Binder variants against prefoldin subunit 6

The target is prefoldin subunit 6 from Basidiomycota.

Target sequence: MSLAIKFQQVSGEYQKLQVDLSKAIEARQRLDAQLSENELVKQEFAQLTAENDVYKQIGPVLVKQDQAEAKTNVETRLQFIRGEIKRLEGQIKDIEQKQDIKKQELVNIQTAIQQEGPQATGQYPSLAPPPSLAV

Starting minibinder sequence: SNYRISGKVIFMEFKGLLSKKSRKRIQAELDKRPDMTAEEVGKLLNRLIKEAKKEEGLEDKEIEAYVIKYKEPANQ

Predicted complex (target, then binder):
Amino acid sequence: MSLAIKFQQVSGEYQKLQVDLSKAIEARQRLDAQLSENELVKQEFAQLTAENDVYKQIGPVLVKQDQAEAKTNVETRLQFIRGEIKRLEGQIKDIEQKQDIKKQELVNIQTAIQQEGPQATGQYPSLAPPPSLAV
Amino acid sequence: SNYRISGKVIFMEFKGLLSKKSRKRIQAELDKRPDMTAEEVGKLLNRLIKEAKKEEGLEDKEIEAYVIKYKEPANQ
């Protein structure tokens, strides 16, 4: 496999990792929004007295909820959301580490290409790194 | 049973799917109607949530919503 073709192949793998990273970051941002909303619910529930009521919307029907169960359900949901955020943070870190490996691989291939034929004319393809390597 | 929901009512949506604009609009509609039965509130919210989902392209999503009712003080 020529170094030019190998460079293109690894560049494609790097680009796919960028897409995967963007998706994971978006998912994390959405979970952050859910966390913020459920933190507000927890704050409201902390102010409840025994005379206050909580209802769950099920279709056109409001179903009265036990306050202790409602408070427990919010805390369980917060723990789940925090766990999912931590999982996504790990996934993001793993993708970033794989990107670093691919970035170094691209540098190594480009160096090898420069050593093989830096004065070559139109026989070698032009091998500029993709713009994403600048970031 | 069909409880009266009078006093302050707070609408909450737990999955963060509805925009802040939609949640504020739903809350405002509840604030305009402070003295409804639970059945009336449930029907109103069902309609408002359905409308908000349609506006935001969320028809295929499940919304998890709750209402907190704060009782008025006994004899004010």
């Amino acid at each position: 496999m020529s170094l030019a073709i190998k460079f293109q192949q690894v560049s494609g793998e790097y680009q796919k990792l960028q897409v995967d990273l963007s998706k994971a970051i978006e998912a994390r941002q959405r979970l952050d929004a859910q966390l913020s909303e459920n933190e507000l619910v927890k704050q409201e529930f902390a102010q409840l007295t025994a005379e206050n009521d909580v209802y769950k919307q099920i279709g056109p029907v409001l179903v009265k909820q036990d306050q202790a169960e409602a408070k427990t359900n919010v805390e369980t949901r917060l723990q789940f959301i925090r766990g999912e955020i931590k999982r996504l943070e790990g996934q993001i870190k793993d993708i970033e580490q794989k990107q670093d490996i691919k970035k170094q691989e691209l540098v190594n291939i480009q160096t090898a290409i420069q050593q093989e034929g830096p004065q070559a004319t139109g026989q070698y393809p032009s091998l500029a790194p993709p713009p994403s390597l600048a970031v | 049973s069909n409880y009266r929901i009078s006093g302050k009512v707070i609408f909450m949506e737990f999955k963060g799917l509805l925009s802040k604009k939609s949640r504020k609009r739903i809350q405002a509609e509840l604030d305009k109607r402070p003295d409804m039965t639970a059945e009336e509130v449930g029907k109103l919210l069902n309609r408002l949530i359905k409308e908000a989902k349609k506006e935001e392209g969320l028809e295929d999503k499940e919304i998890e919503a709750y209402v907190i009712k704060y009782k008025e003080p006994a004899n004010q």

All structures and shifts in binding described here are computed, and none has been checked by measurement.

With the starting binder as the first working design, I5V keeps predicted affinity at baseline. I5, on the binder's first strand, rests against target Y55, and the shorter valine makes no lasting contact. That touch appears dispensable, but removing it gains nothing, so I5 stays.

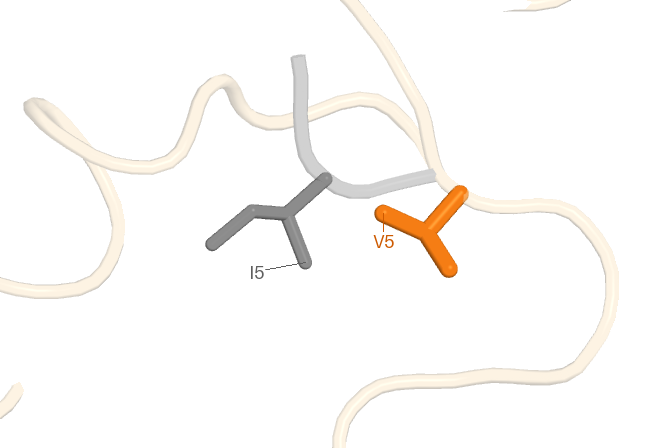
I5V with the earlier binder laid onto the new pose, old side chain gray and new one orange; target residues, blue in close-ups, are too distant to be drawn here. The close-ups each come from a single predicted structure, whose polar contacts are dashed; only those that persist from model to model count as bonds in the text.

For the variant with R23A, A65L and Y66R, we'd expect much weaker binding than the working design's. In the working design, R23 on the first helix forms a salt bridge with target E37, while second-strand A65 pairs with the backbone of target Q57 and Y66 lies against target K56. The variant cannot be placed reliably. Crowding at 65 and a positive charge beside K56 are plausible causes, neither tested separately.

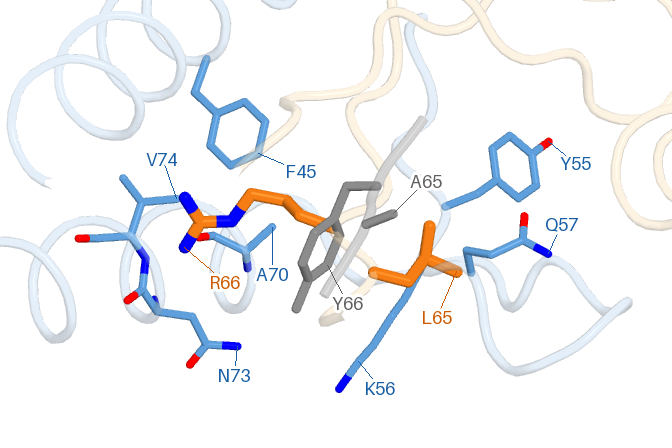
A65L and Y66R laid onto the earlier design's pose, near target F45, Y55, K56 and Q57.

Relative to the working design, combining R23K, Y66E and Y70M is predicted to strongly disfavor complex formation. Both tyrosines lie on the binder's second strand, where Y70 hydrogen-bonds to target E44 and touches target L48 and N52. No dependable pose emerges, so the loss of the two rings is only a suspected cause.

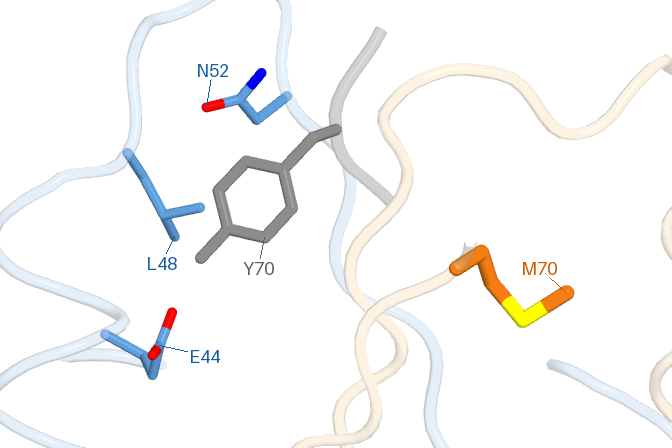
Y70M laid onto the earlier design's pose, with target E44, L48 and N52.

Modelling says R23H leaves the interface about as strong as before. Histidine only grazes target E37, giving up arginine's salt bridge, while binder Y70 gains a hydrogen bond to the backbone of target E44. The bridge seems to matter little, and the working design is unchanged.

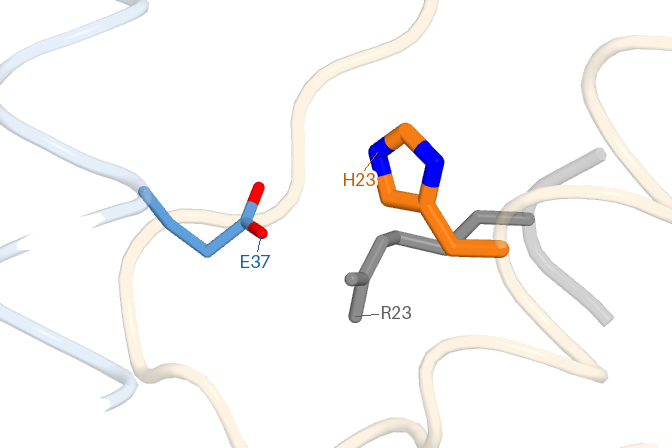
R23H beside target E37.

The computed interface for F14E, E64F and A65G is likely equal to the working design's. Binder loop residue F14 touches target V41, V74 and R77 and makes a backbone hydrogen bond to target N38; glutamate keeps only the R77 contact. On the binder's second strand, F64 trades a salt bridge with R77 for packing against target K56, and G65 preserves the backbone pairing. Gains and losses may cancel, and nothing is carried forward.

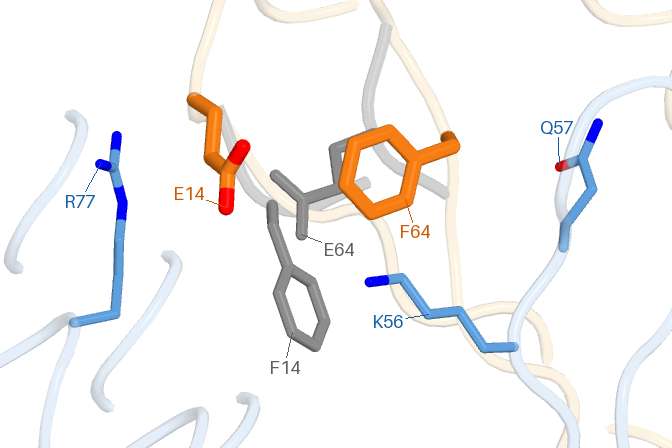
F14E and E64F with target K56, Q57 and R77, the earlier binder laid onto the new pose.

Together, R23M, N46M and E64D hold predicted affinity at the working design's level. The salt bridges to target E37 and R77 both disappear, while M46 on the binder's second helix covers target G59 and P60 as asparagine did. This suggests neither charge pair is essential, though the changes are not kept.

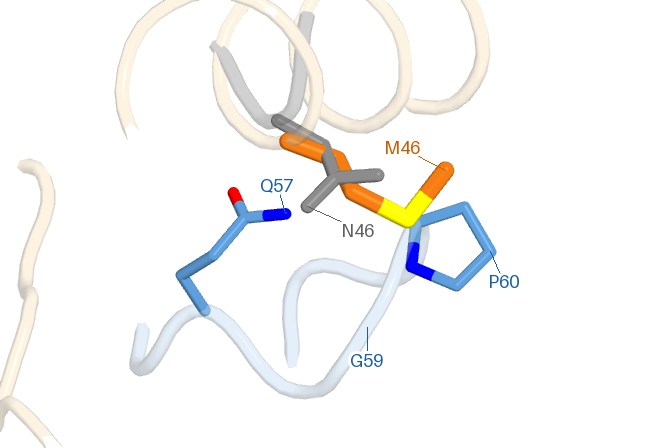
N46M near target Q57, G59 and P60.

For Y3I, M12Y and G42F, we'd expect weaker binding than the working design's. On the binder's first strand, position 3 loses faint contacts and Y12 abandons methionine's packing against target V41 and F45. On its second helix, F42 meets target P60, V61 and L62 in place of glycine's backbone hydrogen bond to target Q57. The pose shifts, perhaps to accommodate the added rings, and binder K43 loses its backbone bond to P60.

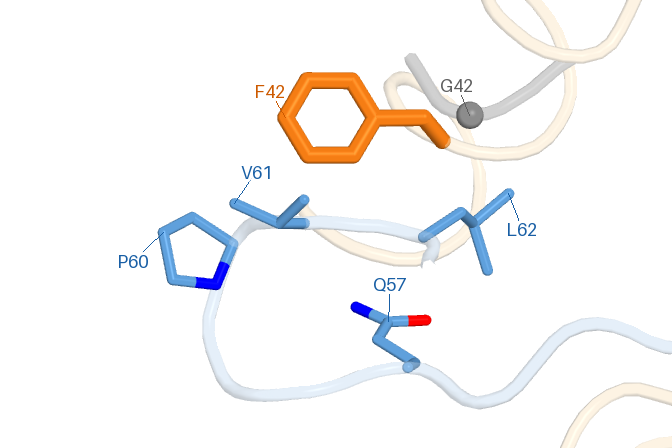
G42F with target Q57, P60, V61 and L62.

Against the working design, L45K, N46L and V67A seem in the model to disfavor complex formation. Binder L45 and N46 normally hold the second helix against target Q57, G59 and P60, and second-strand V67 pairs with the backbone of target Y55. The variant's placement is uncertain. Less hydrophobic bulk at 45 and 67 might loosen this region, but no contacts confirm it.

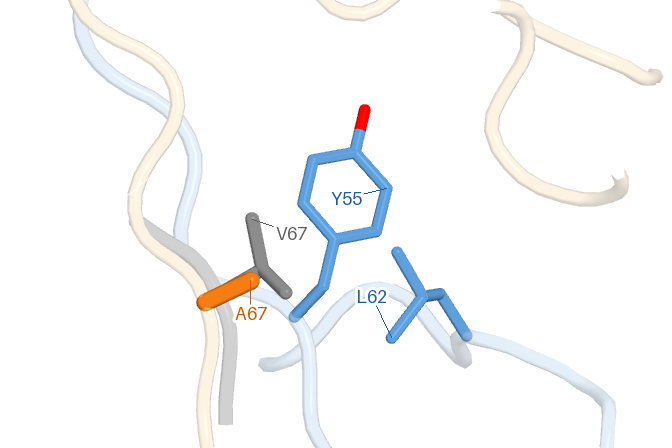
V67A with target Y55 and L62.

Modelling says M12L strengthens the interface. Methionine on the binder's first strand lies against target V41 and F45, whereas leucine meets target N38 and V74. Binder I10 takes over V41 and F45, and binder F14 reaches target F80. The branched leucine apparently lets its neighbors cover more of the hydrophobic surface on the target's helices. This variant becomes the working design.

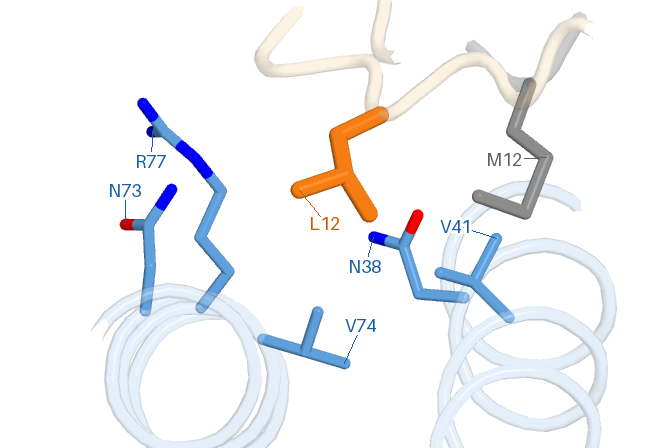
M12L among target N38, V41, N73, V74 and R77, the earlier binder laid onto the new pose.

The computed interface for E39P, K43I and L45F is likely worse than that of the new working design. All three sit on the binder's second helix. P39 loses a faint contact with target P60, I43 loses the backbone bond to it, and F45 still meets target Q57. Binder I10 also leaves target F45. Proline may disturb the helix, although its effect is not isolated.

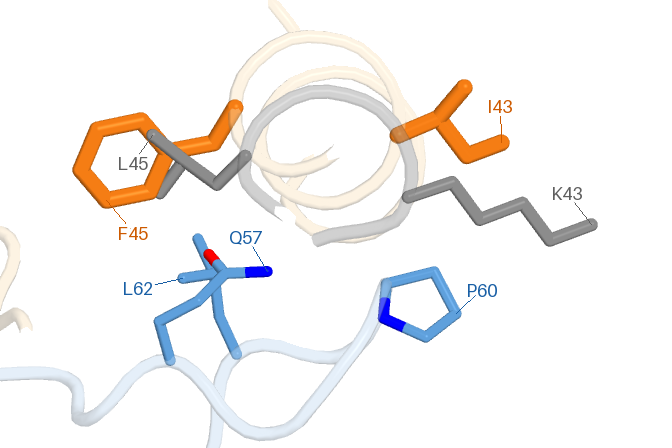
L45F and K43I near target Q57, P60 and L62.

With the working design as the baseline, L17R lowers predicted affinity. Binder loop residue L17 rests on target E37. Arginine could in principle pair with that glutamate, yet it finds no stable partner, and a new salt bridge from binder E64 to target K56 does not compensate. Nonpolar packing seems more useful here than opposite charge.

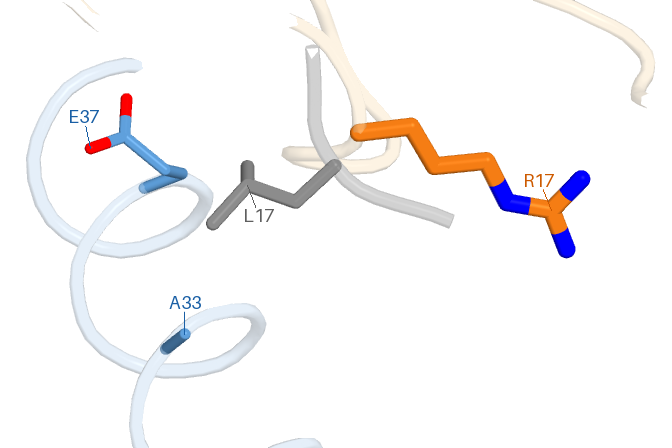
L17R beside target A33 and E37.

For K20A, we'd expect binding to be weaker than the working design's. Neither lysine nor alanine at this position on the binder's first helix touches the target consistently, so the contacts do not explain the loss.

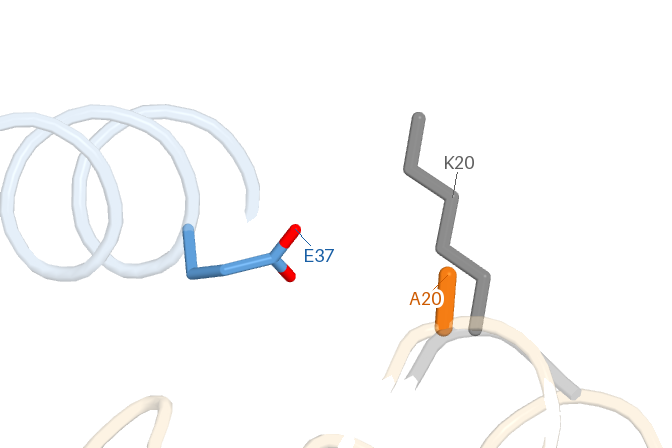
K20A with target E37.

Relative to the working design, I10F, E13M and K69R are predicted to leave complex formation unaffected. Binder R69 keeps its second-strand backbone bond to target D53 and adds a salt bridge to it, but leaves target Y55. Binder F10 retains target V41 and E44 while losing F45, and loop position 13 remains marginal. The exchanges may offset each other, and none is adopted.

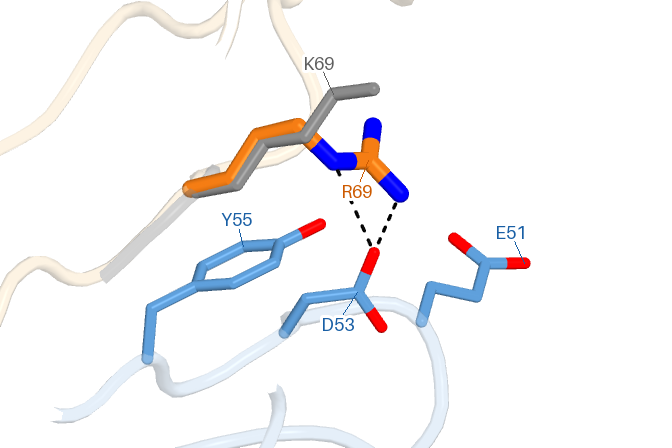
K69R near target E51, D53 and Y55.

Modelling says R23Y, N46E and Y66I weaken the interface. Binder Y23 loses the bridge to target E37, while E46 keeps asparagine's contacts. Binder I66 still touches target F45 and K56 but lacks tyrosine's contact with target V54 and hydrogen bond to target N73. Since other replacements at 23 and 46 are tolerated, suspicion falls on Y66I, without proof.

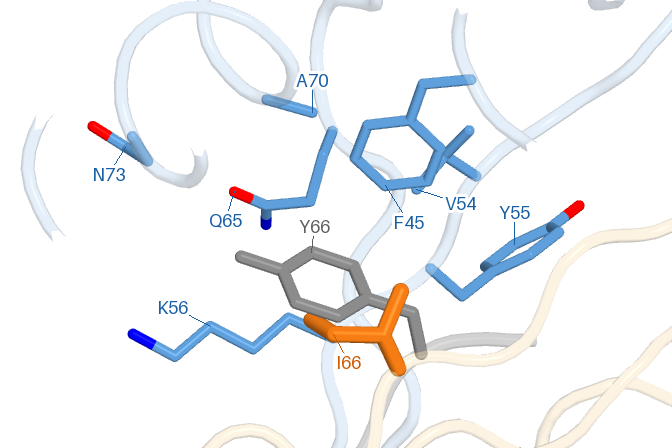
Y66I among target residues including F45, V54, K56 and N73.

The computed interface for A65R is likely far worse than the working design's. Alanine's backbone hydrogen bond with target Q57 is lost, and arginine presses its positive charge close to target K56. Binder I10 also comes away from target V41 and F45. Bulk and repulsion together probably disrupt the strand pairing.

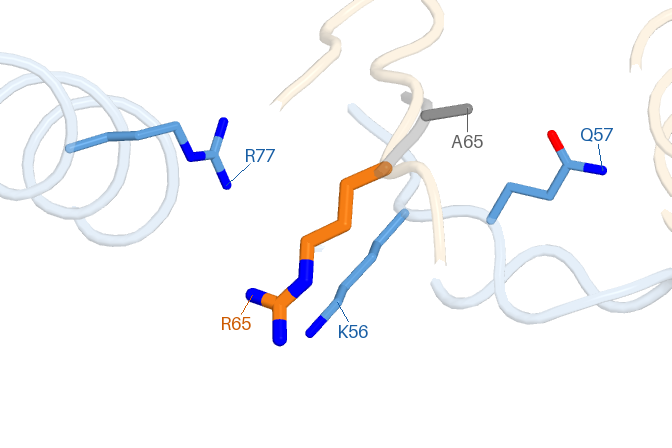
A65R with target K56, Q57 and R77.

Taking the working design as the baseline, K20T reduces predicted affinity. Position 20 again has no lasting target contact, but binder K8 loses a salt bridge with target E44, and binder I10 loses target V41 and F45. As alanine also fares worse, lysine may help indirectly, through the fold or its charge. The contacts leave the reason open.

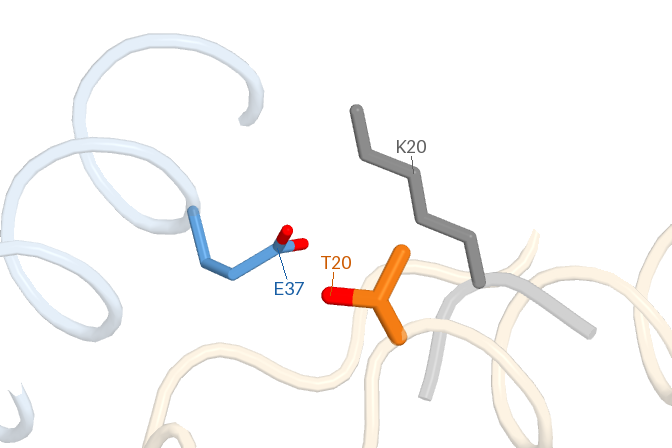
K20T with target E37.

For F14Y, N46Q and K69Y, we'd expect binding on par with the working design's. Binder Y14 gains hydrogen bonds to target R77 and, through backbone, target Q34, but no longer touches target F80. Binder Q46 and Y69 repeat their predecessors' contacts. Polar gains may balance lost packing, and the working design stands.

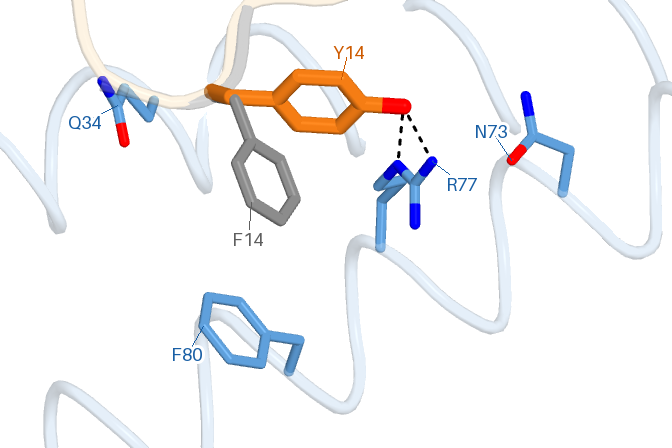
F14Y near target Q34, N73, R77 and F80.

Relative to the working design, G7W, I10L and L17F are predicted to strongly favor complex formation. G7 on the binder's first strand has no regular target contact, whereas tryptophan lies against target Y55 and L62. Binder L10 keeps target V41, E44 and F45, and binder F17 stays on target E37. Elsewhere, binder E13 engages target Q34 and binder A38 meets target Y55, though two hydrogen bonds to target N73 go. New hydrophobic burial by tryptophan is a plausible contributor, but the gain belongs to the three changes as a set. All enter the working design.

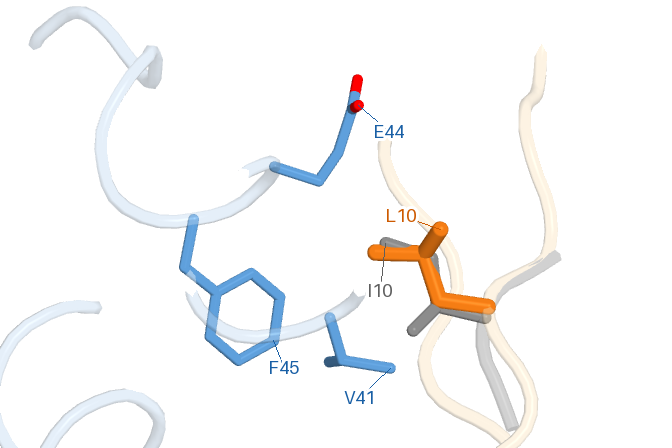
I10L against target V41, E44 and F45.

Modelling says L45M leaves the interface as strong as the working design's. Methionine on the binder's second helix lies against target Q57 just as leucine does, consistent with their similar size and nonpolar character. L45 stays.

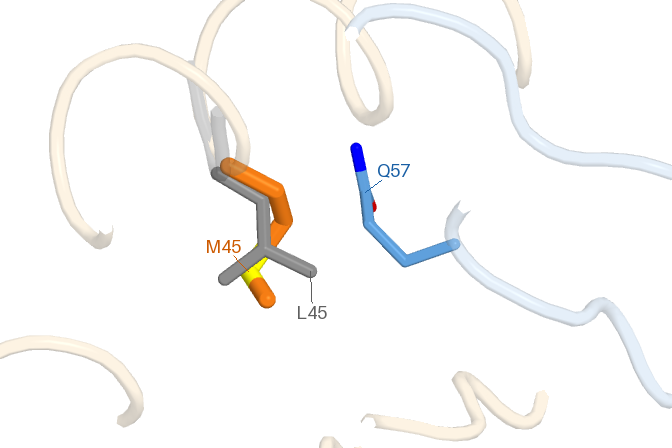
L45M beside target Q57.

The best design overall carries G7W, I10L, M12L and L17F. Its interface is modelled with confidence, and it is predicted to bind far better than the start.

Final sequence: SNYRISWKVLFLEFKGFLSKKSRKRIQAELDKRPDMTAEEVGKLLNRLIKEAKKEEGLEDKEIEAYVIKYKEPANQ

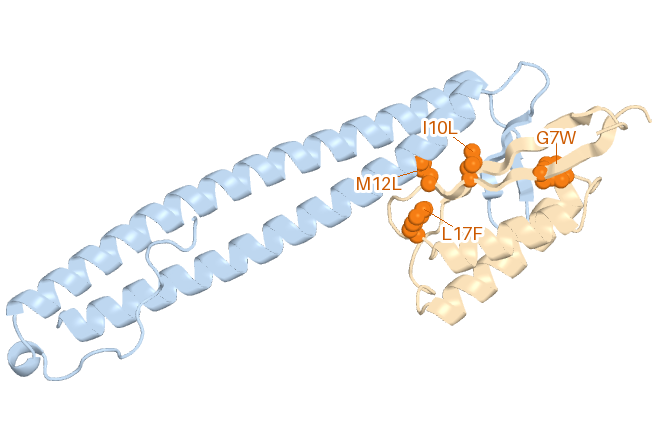
The whole final complex, with the target pale blue, the binder pale orange and the side chains that differ from the start as orange spheres.

The predictions favor a binder whose second strand pairs, through the backbones of A65, V67 and K69, with target Q57, Y55 and D53. Position 65 does best small, as alanine or glycine, while 69 accepts lysine, arginine or tyrosine. Binder Y66 and Y70 look worth keeping, although they are only ever replaced alongside other changes.

Around that strand, the predictions favor hydrophobic coverage: leucines at binder 10 and 12 over target V41, F45 and V74, tryptophan at 7 against target Y55 and L62, and a nonpolar residue at 17 against target E37. Of the adopted changes, only M12L shows its benefit alone. Leucine or methionine suits binder 45, and lysine is preferred at 20 for reasons that remain unclear. Binder 14, 23, 46 and 64 tolerate varied side chains, and the salt bridges from 23 and 64 appear optional. The predictions argue against arginine at 17, more tentatively against combining large rings at 12 and 42, and most clearly against a bulky positive residue at 65 beside target K56.